# Side-chain preferences of a minibinder site on a SHOCT domain-containing protein

A tryptophan in a surface loop is the landmark of this site on a SHOCT domain-containing protein from Flavobacteriaceae. Beside it lie strands bearing hydrophobic and polar side chains, and farther along is a loop rich in basic residues. The starting design is a 66-residue minibinder that presents a strand and two helices to this surface.

Target sequence: MKNSLLTLFLFSCTFIYSQTLTFDEVSKAEKKKEIKSKFSEYKAENGEVFKVGESITIGSPSSNSENYQFIIETDGWTSSQRAGLGARDYNAEIIKFKITGTKRAGYEVMAVCKTKGGVFRYWINIESAIKNGEIITSQLSRAEAITKLKEAKDLLDLEMMTQEEYDKLKKELEPIIRGKN

Starting design: GTVIVEVDLGGREVYIPVDVNGDSRDEAENFLQMALSVYMDDDDDDDFDFVLAYAKQKLRDLLAAQ

Predicted starting complex, target first:
Amino acid sequence: MKNSLLTLFLFSCTFIYSQTLTFDEVSKAEKKKEIKSKFSEYKAENGEVFKVGESITIGSPSSNSENYQFIIETDGWTSSQRAGLGARDYNAEIIKFKITGTKRAGYEVMAVCKTKGGVFRYWINIESAIKNGEIITSQLSRAEAITKLKEAKDLLDLEMMTQEEYDKLKKELEPIIRGKN
Amino acid sequence: GTVIVEVDLGGREVYIPVDVNGDSRDEAENFLQMALSVYMDDDDDDDFDFVLAYAKQKLRDLLAAQ
């Protein structure tokens, strides 16, 4: 009797889907070619997994300007500029990932995402955007929470953030910094 | 202000606008790196490193010419 057809079908599905690049693999690489070039998922330092076909929600710019520091808008050929406030709150569908950087500067993963239309794309430097709050994620690492609170304290001391705003942020970040439970 | 970094990529010129008032030097150089990563996404590390170093030096020269 022929039971092998069902078994073969199940095994082929299992072997196809291991195409995840992790932050640890990128951070340990000595050369760009050591980093796999074909992957459909990226696992960030904070544990969040980004997948081709899913979207990244763009948050607020992290600079004093109305432009994002870690998100560029580009035609892929000659025209690049920082993303402007038009990107705010946009759910940017991930088309692919790209490895950028050098051994000396460090390698990073960029998500290449659709824009609202045309030939332009958003290129999002994932780790830097997370650390600086330019994209919205469901997970925040302890290190990122500490950095965020330190920056808020500096703004409070400079009278660029109110005590009420600081206290609210501190209340949100303390469970992450002190540990769950 | 905005400083325009012009880079020749083998027969095409690209113009990378860099905001030097709102950004630290490291942030401005990071934007140069991101833009060049788009334009040179298939280039090898040595070519990319050379062009990036060239672009960073042009930025420094433009800032010093004030």

All structures and changes in binding described here are computed, and none is confirmed by measurement. Mutations always refer to the binder, and each variant is built on and compared with the current lead, the best design up to that point.

## Helix 1 and its neighbours

With Val38Ile and Asp49Asn, predicted binding moves downward. In helix 1, Val38 sits against target Thr74, Gly76 and Trp123, and isoleucine also reaches Ile72. Position 49, in helix 2, still touches target Thr102. Binder Arg12 and Tyr39 lose hydrogen bonds to the backbone of target Trp77 and Thr78, respectively. The extra bulk may displace that loop, although the lost charge could also matter.

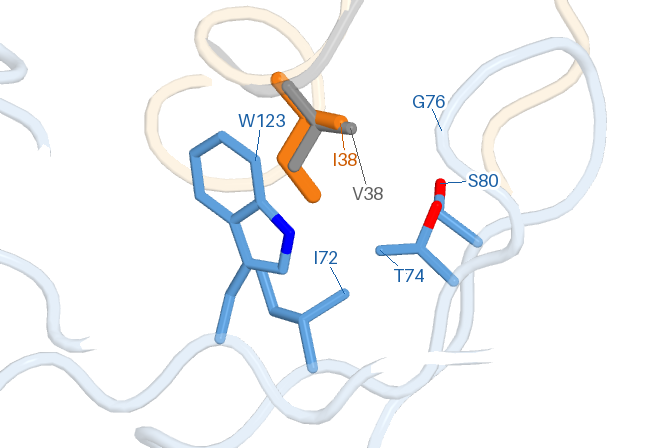
Val38Ile beside target Ile72, Thr74, Gly76 and Trp123, with the old side chain gray, the new one orange and target residues blue. In every panel, a dashed line is a polar contact in that particular model; the text goes by what most predictions agree on, which may be fewer bonds.

For the Asp23Gln variant, modelled binding improves, making it the current lead. In the loop before helix 1, aspartate forms a salt bridge with target Arg82 and a hydrogen bond to Gln69. Glutamine instead hydrogen-bonds to Arg82. These contacts do not explain the gain, though a neutral amide may cost less to desolvate.

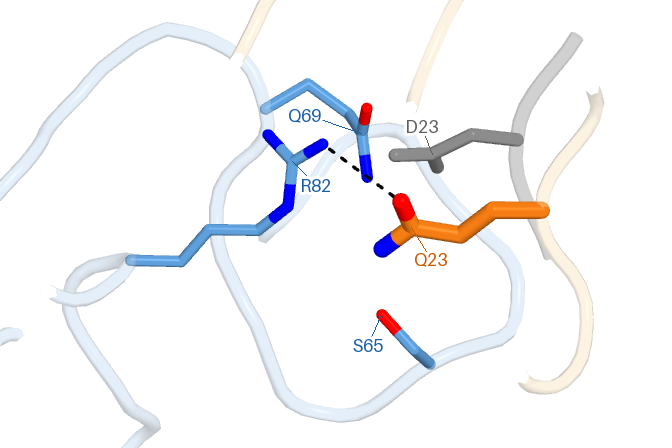
Asp23Gln with target Ser65, Gln69 and Arg82.

For the variant with Asp26Gln and Tyr39His, computed affinity declines. Position 26 in helix 1 has no lasting target contact in either form. Tyr39, in the same helix, lies along target Gly76, Trp77 and Thr78 and hydrogen-bonds to the backbone from Thr78 to Ser80. Histidine keeps a bond to the Ser80 side chain but loses the backbone bonds and the Thr78 contact, so its smaller ring may cover the loop less well.

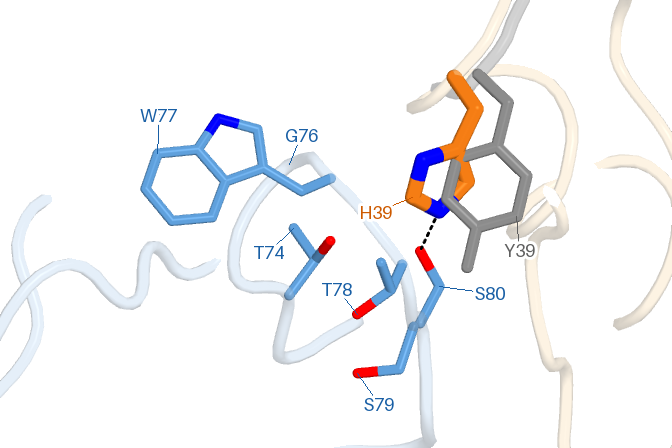
Tyr39His beside the target segment from Gly76 to Ser80.

When Gln33His is introduced into helix 1, predicted affinity falls sharply. Glutamine only grazes target Ala105, whereas histidine rests against it, and binder Asp19 gains a backbone hydrogen bond to target Arg82. The added contacts leave the loss unexplained.

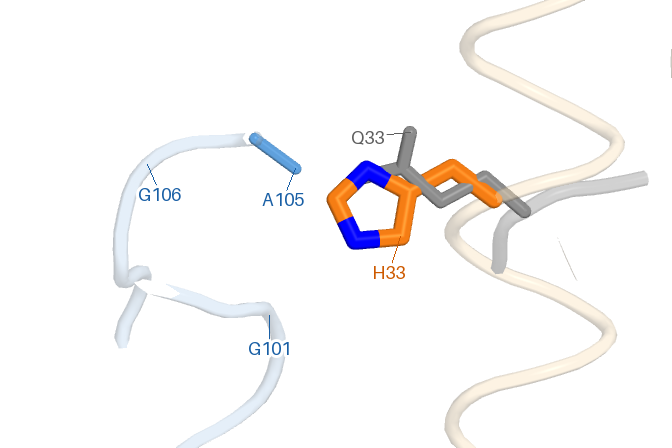
Gln33His near target Gly101, Ala105 and Gly106.

## The target surface from Gln69 to Arg82

Against the current lead, Glu27Arg with Tyr39Gln is predicted to give a poorer binder. In helix 1, Arg27 keeps the glutamate's contacts with target Gln69 and Arg82, reaches Phe70 and adds hydrogen bonds to Ser62 and Asn132. Gln39 gives up the tyrosine's contacts for a bond to the backbone of target Trp77. Losing the ring plausibly outweighs what arginine adds.

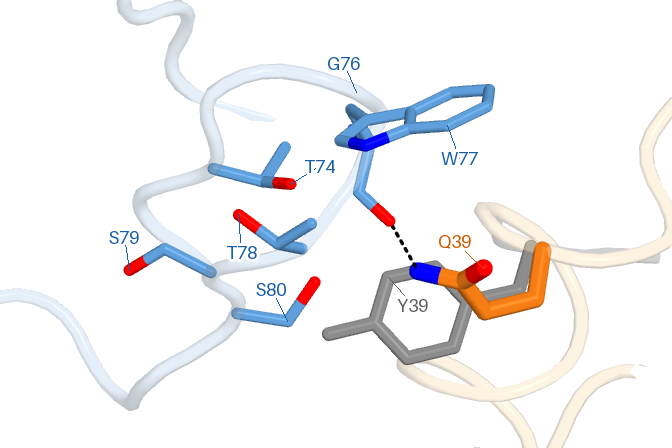
Tyr39Gln with target Gly76, Trp77, Thr78, Ser79 and Ser80.

Carrying Glu27Ala and Met34Ala, the binder is expected to be severely impaired. Ala27 is left at the fringe of target Gln69 and Arg82. Met34, in the middle of helix 1, spans target Phe70 and Ile72, but alanine reaches only Ile72. Uncovering this hydrophobic patch is a likely cost, though the two truncations cannot be separated.

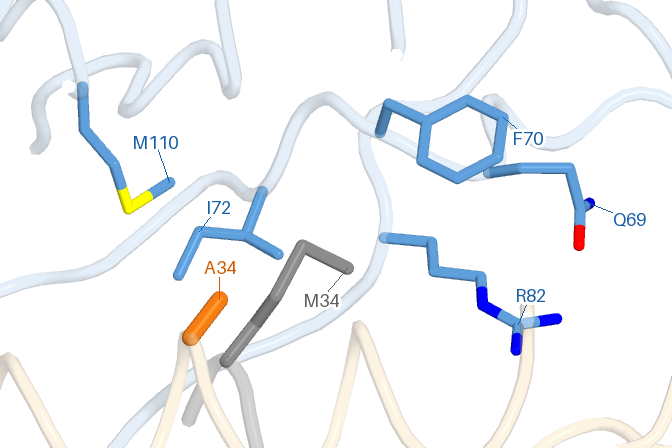
Met34Ala beside target Phe70, Ile72 and Met110.

With Phe31Leu, the predicted direction of binding is steeply downward. Phe31 projects from helix 1 against target Ile72, Ser80, Gln81 and Arg82. The leucine variant cannot be placed reliably on the target, so its contacts are unknown. Hydrophobicity alone seems insufficient here, perhaps because a broad, flat ring is needed to span these residues.

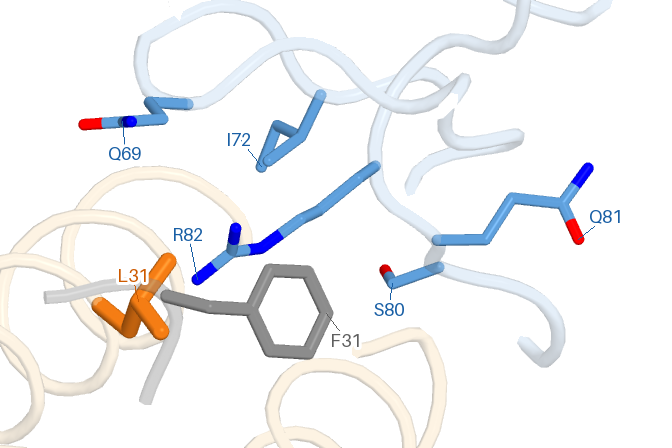
Phe31Leu among target Ile72, Ser80, Gln81 and Arg82.

For the variant combining Arg12Gln, Pro17Tyr, Gln23Asn and Asp45Thr, modelled binding deteriorates. In strand 2, Gln12 keeps the bond to the target Trp77 backbone but no longer lies against that residue, while Tyr17 gains contacts with Ser80 and Gln81. The shorter Asn23 loses the bond to target Arg82. In helix 2, Thr45 trades a bond to target Tyr107 for contact with Thr102. Any of these losses could contribute.

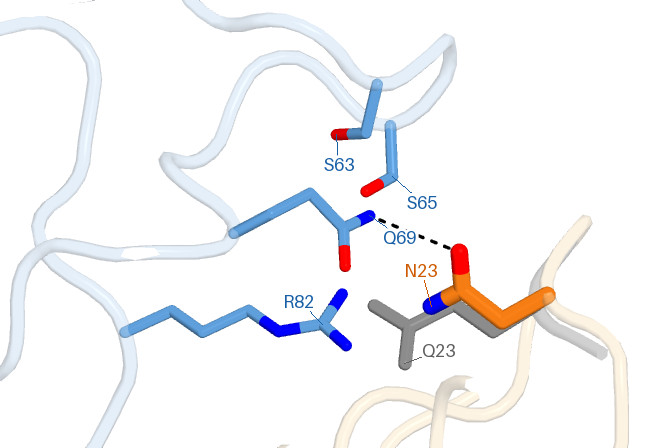
Gln23Asn with target Ser63, Gln69 and Arg82.

For the Tyr39Phe variant, computed affinity holds about steady, and the current lead is retained. Phenylalanine lacks the tyrosine's hydrogen bonds but covers the target from Gly76 to Ser80, while binder Tyr15 gains backbone bonds to target Thr78 and Ser80. Together with the histidine and glutamine variants, this suggests that the six-membered ring matters more than its hydroxyl.

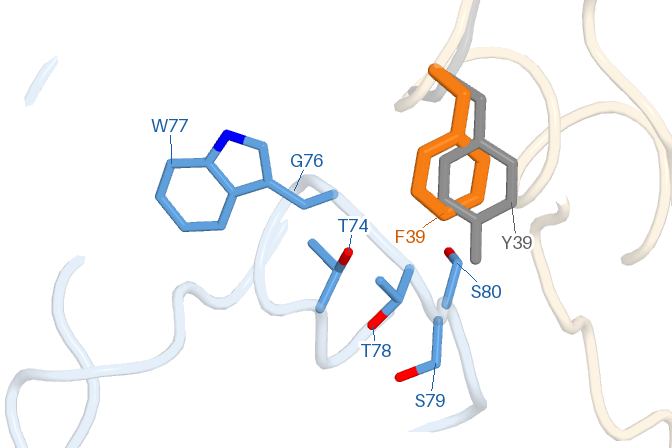
Tyr39Phe along the target segment from Gly76 to Ser80.

## The rim of the interface and helix 2

When Tyr15Arg and Glu27Gln are introduced, predicted affinity rises, and both are carried forward. Position 15 in strand 2 only brushes target Thr78, before and after. Gln27 preserves the contact with target Gln69 and the backbone bond to Arg82. The contacts offer no explanation, although both mutations make this acidic binder less negative.

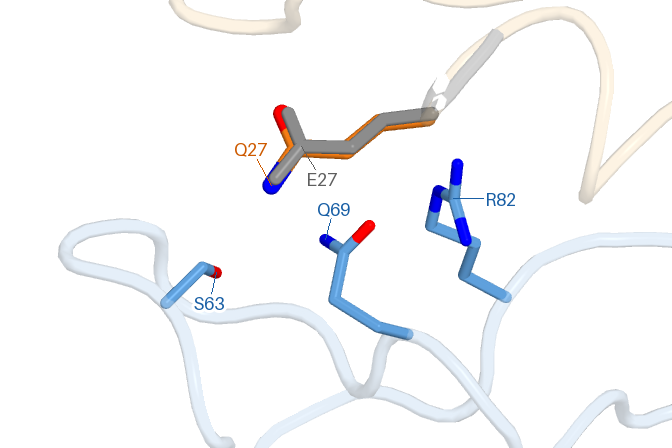
Glu27Gln with target Ser63, Gln69 and Arg82.

Against the current lead, Gln33Ala is predicted to leave a weaker binder. The faint contact with target Ala105 disappears, which seems too little to account for the result. Since histidine also fares badly, this position may depend on a flexible polar side chain.

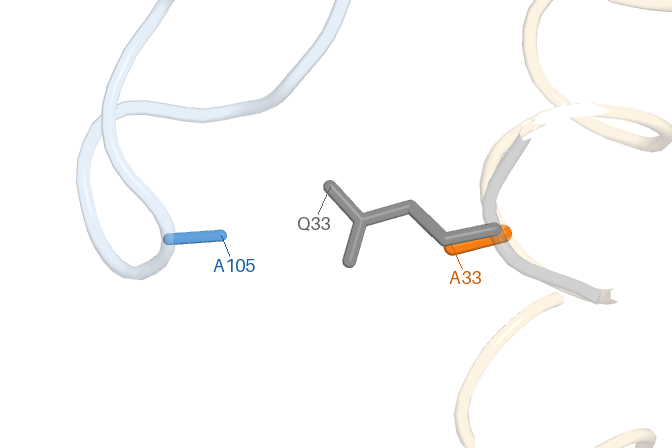
Gln33Ala near target Ala105.

Carrying Ser37Gly and Asp45Glu, the binder is expected to improve in binding and becomes the current lead. Gly37 in helix 1 largely gives up the serine's contact with target Thr100. Glu45 keeps the hydrogen bond to target Tyr107, bonds to the backbone of Lys32 and Lys103, and lies against Lys32, Thr102 and Tyr107. Binder Gln33 also bonds to the backbone of target Ala105 and Gly106. Glutamate's longer reach is an attractive explanation, but glycine may let the helix settle closer.

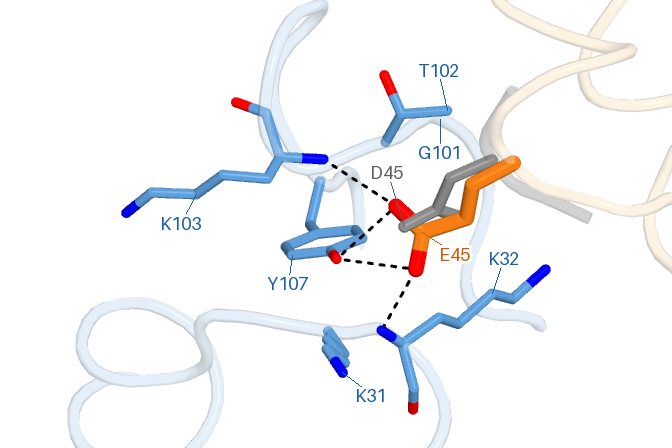
Asp45Glu among target Lys32, Thr102, Lys103 and Tyr107.

With Gln27Leu and Asp49Thr, predicted binding shifts downward. Leu27 keeps the glutamine's contacts and adds target Phe70. Asp49 hydrogen-bonds to target Thr102 and touches Arg104, whereas threonine scarcely reaches Thr102. Binder Gln23 and Gln33 also lose bonds to target Gln69 and Ala105, respectively. Removing an acid beside the basic loop may be the cost, as it may be with Asp49Asn.

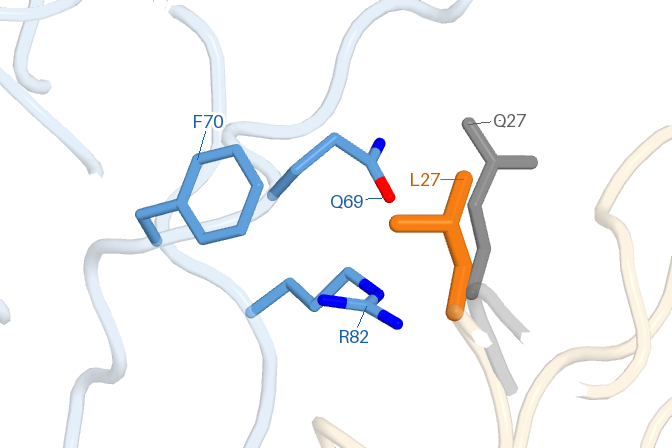
Gln27Leu with target Gln69, Phe70 and Arg82.

## Around target Trp123, Lys98 and Ser80

For the variant with Val38Trp and Glu45Met, modelled binding deteriorates greatly, and no trustworthy arrangement of the complex emerges. Tryptophan is probably too large for the valine's niche between target Thr74, Gly76 and Trp123. Methionine cannot reproduce the glutamate's hydrogen bonds. Either mutation could be responsible.

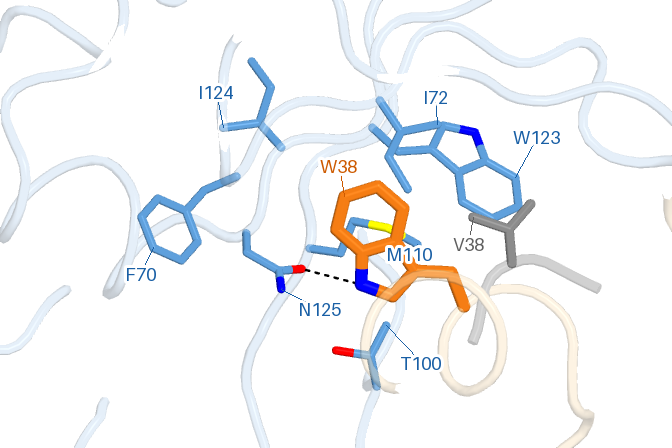
Val38Trp with target Phe70, Ile72, Thr100 and Trp123.

For the variant combining Phe31Gly, Asp41Glu, Asp42His and Glu45Asn, computed affinity drops steeply. Gly31 retains only a trace of contact with target Arg82. In the loop between the helices, Glu41 loses the salt bridge to target Lys98, and the backbone bond to target Lys32 passes from position 41 to His42. Asn45 loses the glutamate's hydrogen bonds. The damage is widespread, but losing the ring at position 31 fits the Phe31Leu result.

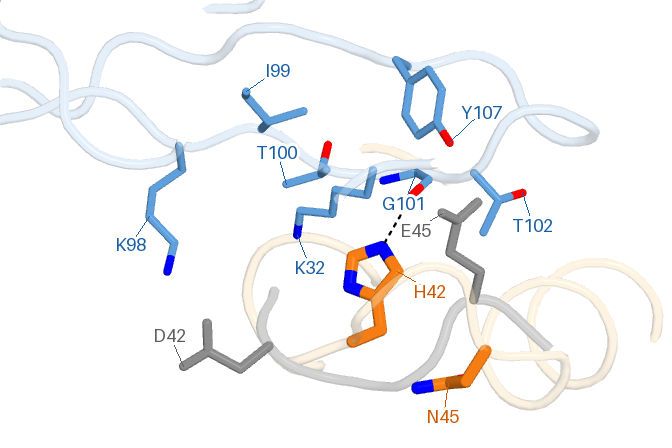
Glu45Asn and Asp42His near target Lys32, Lys98, Thr102 and Tyr107.

When Asn30Phe, Ala35Gln, Val38Ala and Tyr39Leu are introduced into helix 1, predicted affinity falls. Phe30 gains firmer contact with target Phe70, and Gln35 engages Ser80 and Gln81. Ala38, however, keeps only target Trp123, and Leu39 follows the Trp77 loop without the tyrosine's ring or hydrogen bonds. Binder Gln23 and Gln27 also lose their bonds to target Arg82. The new contacts apparently fail to offset these losses.

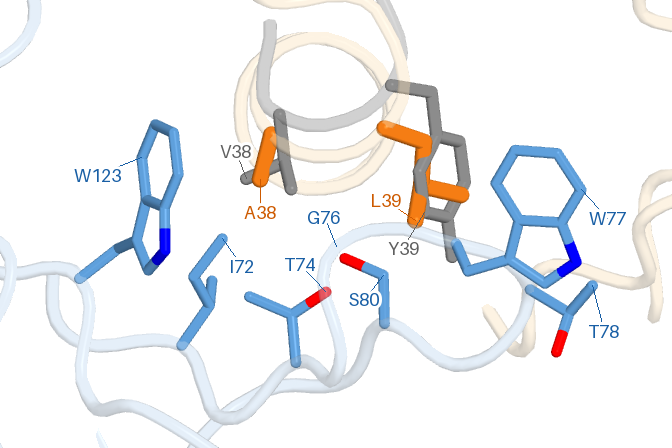
Tyr39Leu and Val38Ala with target Thr74, Gly76, Trp77, Ser80 and Trp123.

Against the current lead, Asp19Ala, Ala28Ser, Asp41His and Asp49Glu together are predicted to give a better binder, and all are kept. Ala19 in strand 2 gains a backbone bond to target Arg82, which position 28 in helix 1 still only skims. His41 exchanges the salt bridge with target Lys98 for packing against Lys98 and Trp123. Glu49 loses the hydrogen bond to target Thr102 but forms a salt bridge with Arg104. No mutation can be credited alone.

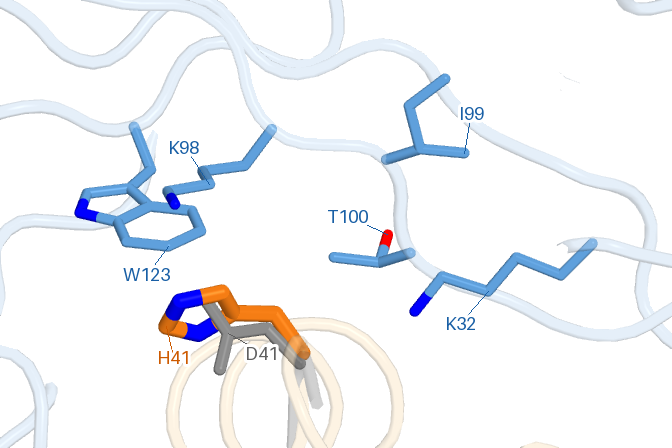
Asp41His with target Lys32, Lys98 and Trp123.

Carrying Ala19His and Ala35Val, the binder is expected to be essentially unchanged in binding, so the current lead stands. His19 keeps the bond to target Arg82, as suits an interaction made through the backbone. Val35 presses on target Ser80, which alanine only approaches, while binder Phe31 loses contact with that serine. One contact may simply replace the other.

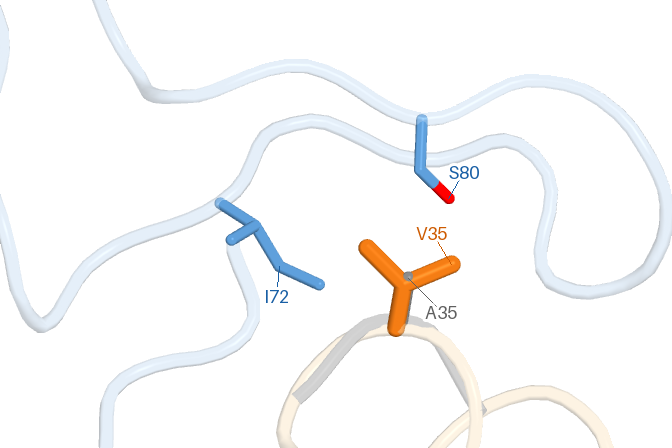
Ala35Val beside target Ile72 and Ser80.

## The assembled interface

The best design overall carries Tyr15Arg, Asp19Ala, Asp23Gln, Glu27Gln, Ala28Ser, Ser37Gly, Asp41His, Asp45Glu and Asp49Glu. It is predicted to bind far better than the starting design, and its interface is modelled with confidence.

Final design: GTVIVEVDLGGREVRIPVAVNGQSRDQSENFLQMALGVYMHDDDEDDFEFVLAYAKQKLRDLLAAQ

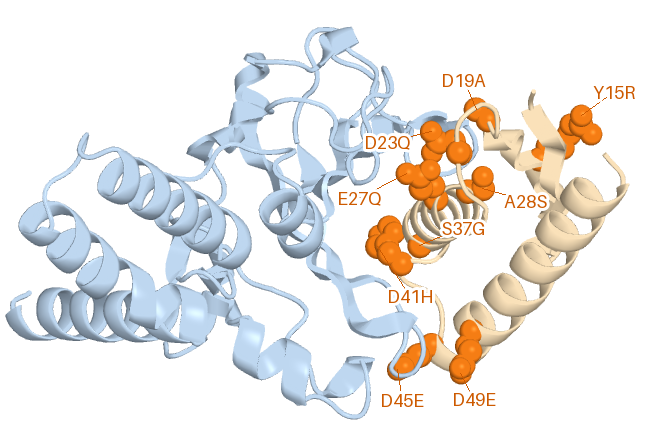
The final complex, with the target pale blue, the binder pale orange and side chains that differ from the start shown as orange spheres.

## What the target wants from a binder

The predictions favor a hydrophobic face on binder helix 1. This means phenylalanine at 31 against target Ile72 and Arg82, methionine at 34 across Phe70 and Ile72, valine at 38 beside Trp123, and tyrosine or phenylalanine at 39 along the Trp77 loop. Positions 31 and 39 are tested singly, whereas the evidence for 34 and 38 comes from combined mutations.

Around this face, the predictions favor glutamine at binder positions 23 and 33. With less certainty, they support arginine at 12 beside target Trp77, glutamine at 27 beside Gln69, histidine at 41 against Lys98 and Trp123, and glutamates at 45 and 49 reaching Tyr107 and the basic loop that bears Arg104.

The changes to avoid are loss of the ring at 31, histidine or alanine at 33 and, more tentatively, truncation at 34, resizing at 38, replacements other than phenylalanine at 39, and removal of the acids at 45 and 49. Extra contacts at the rim do not reliably raise predicted affinity, so the favored course is to preserve the hydrophobic face and adjust the polar residues around it.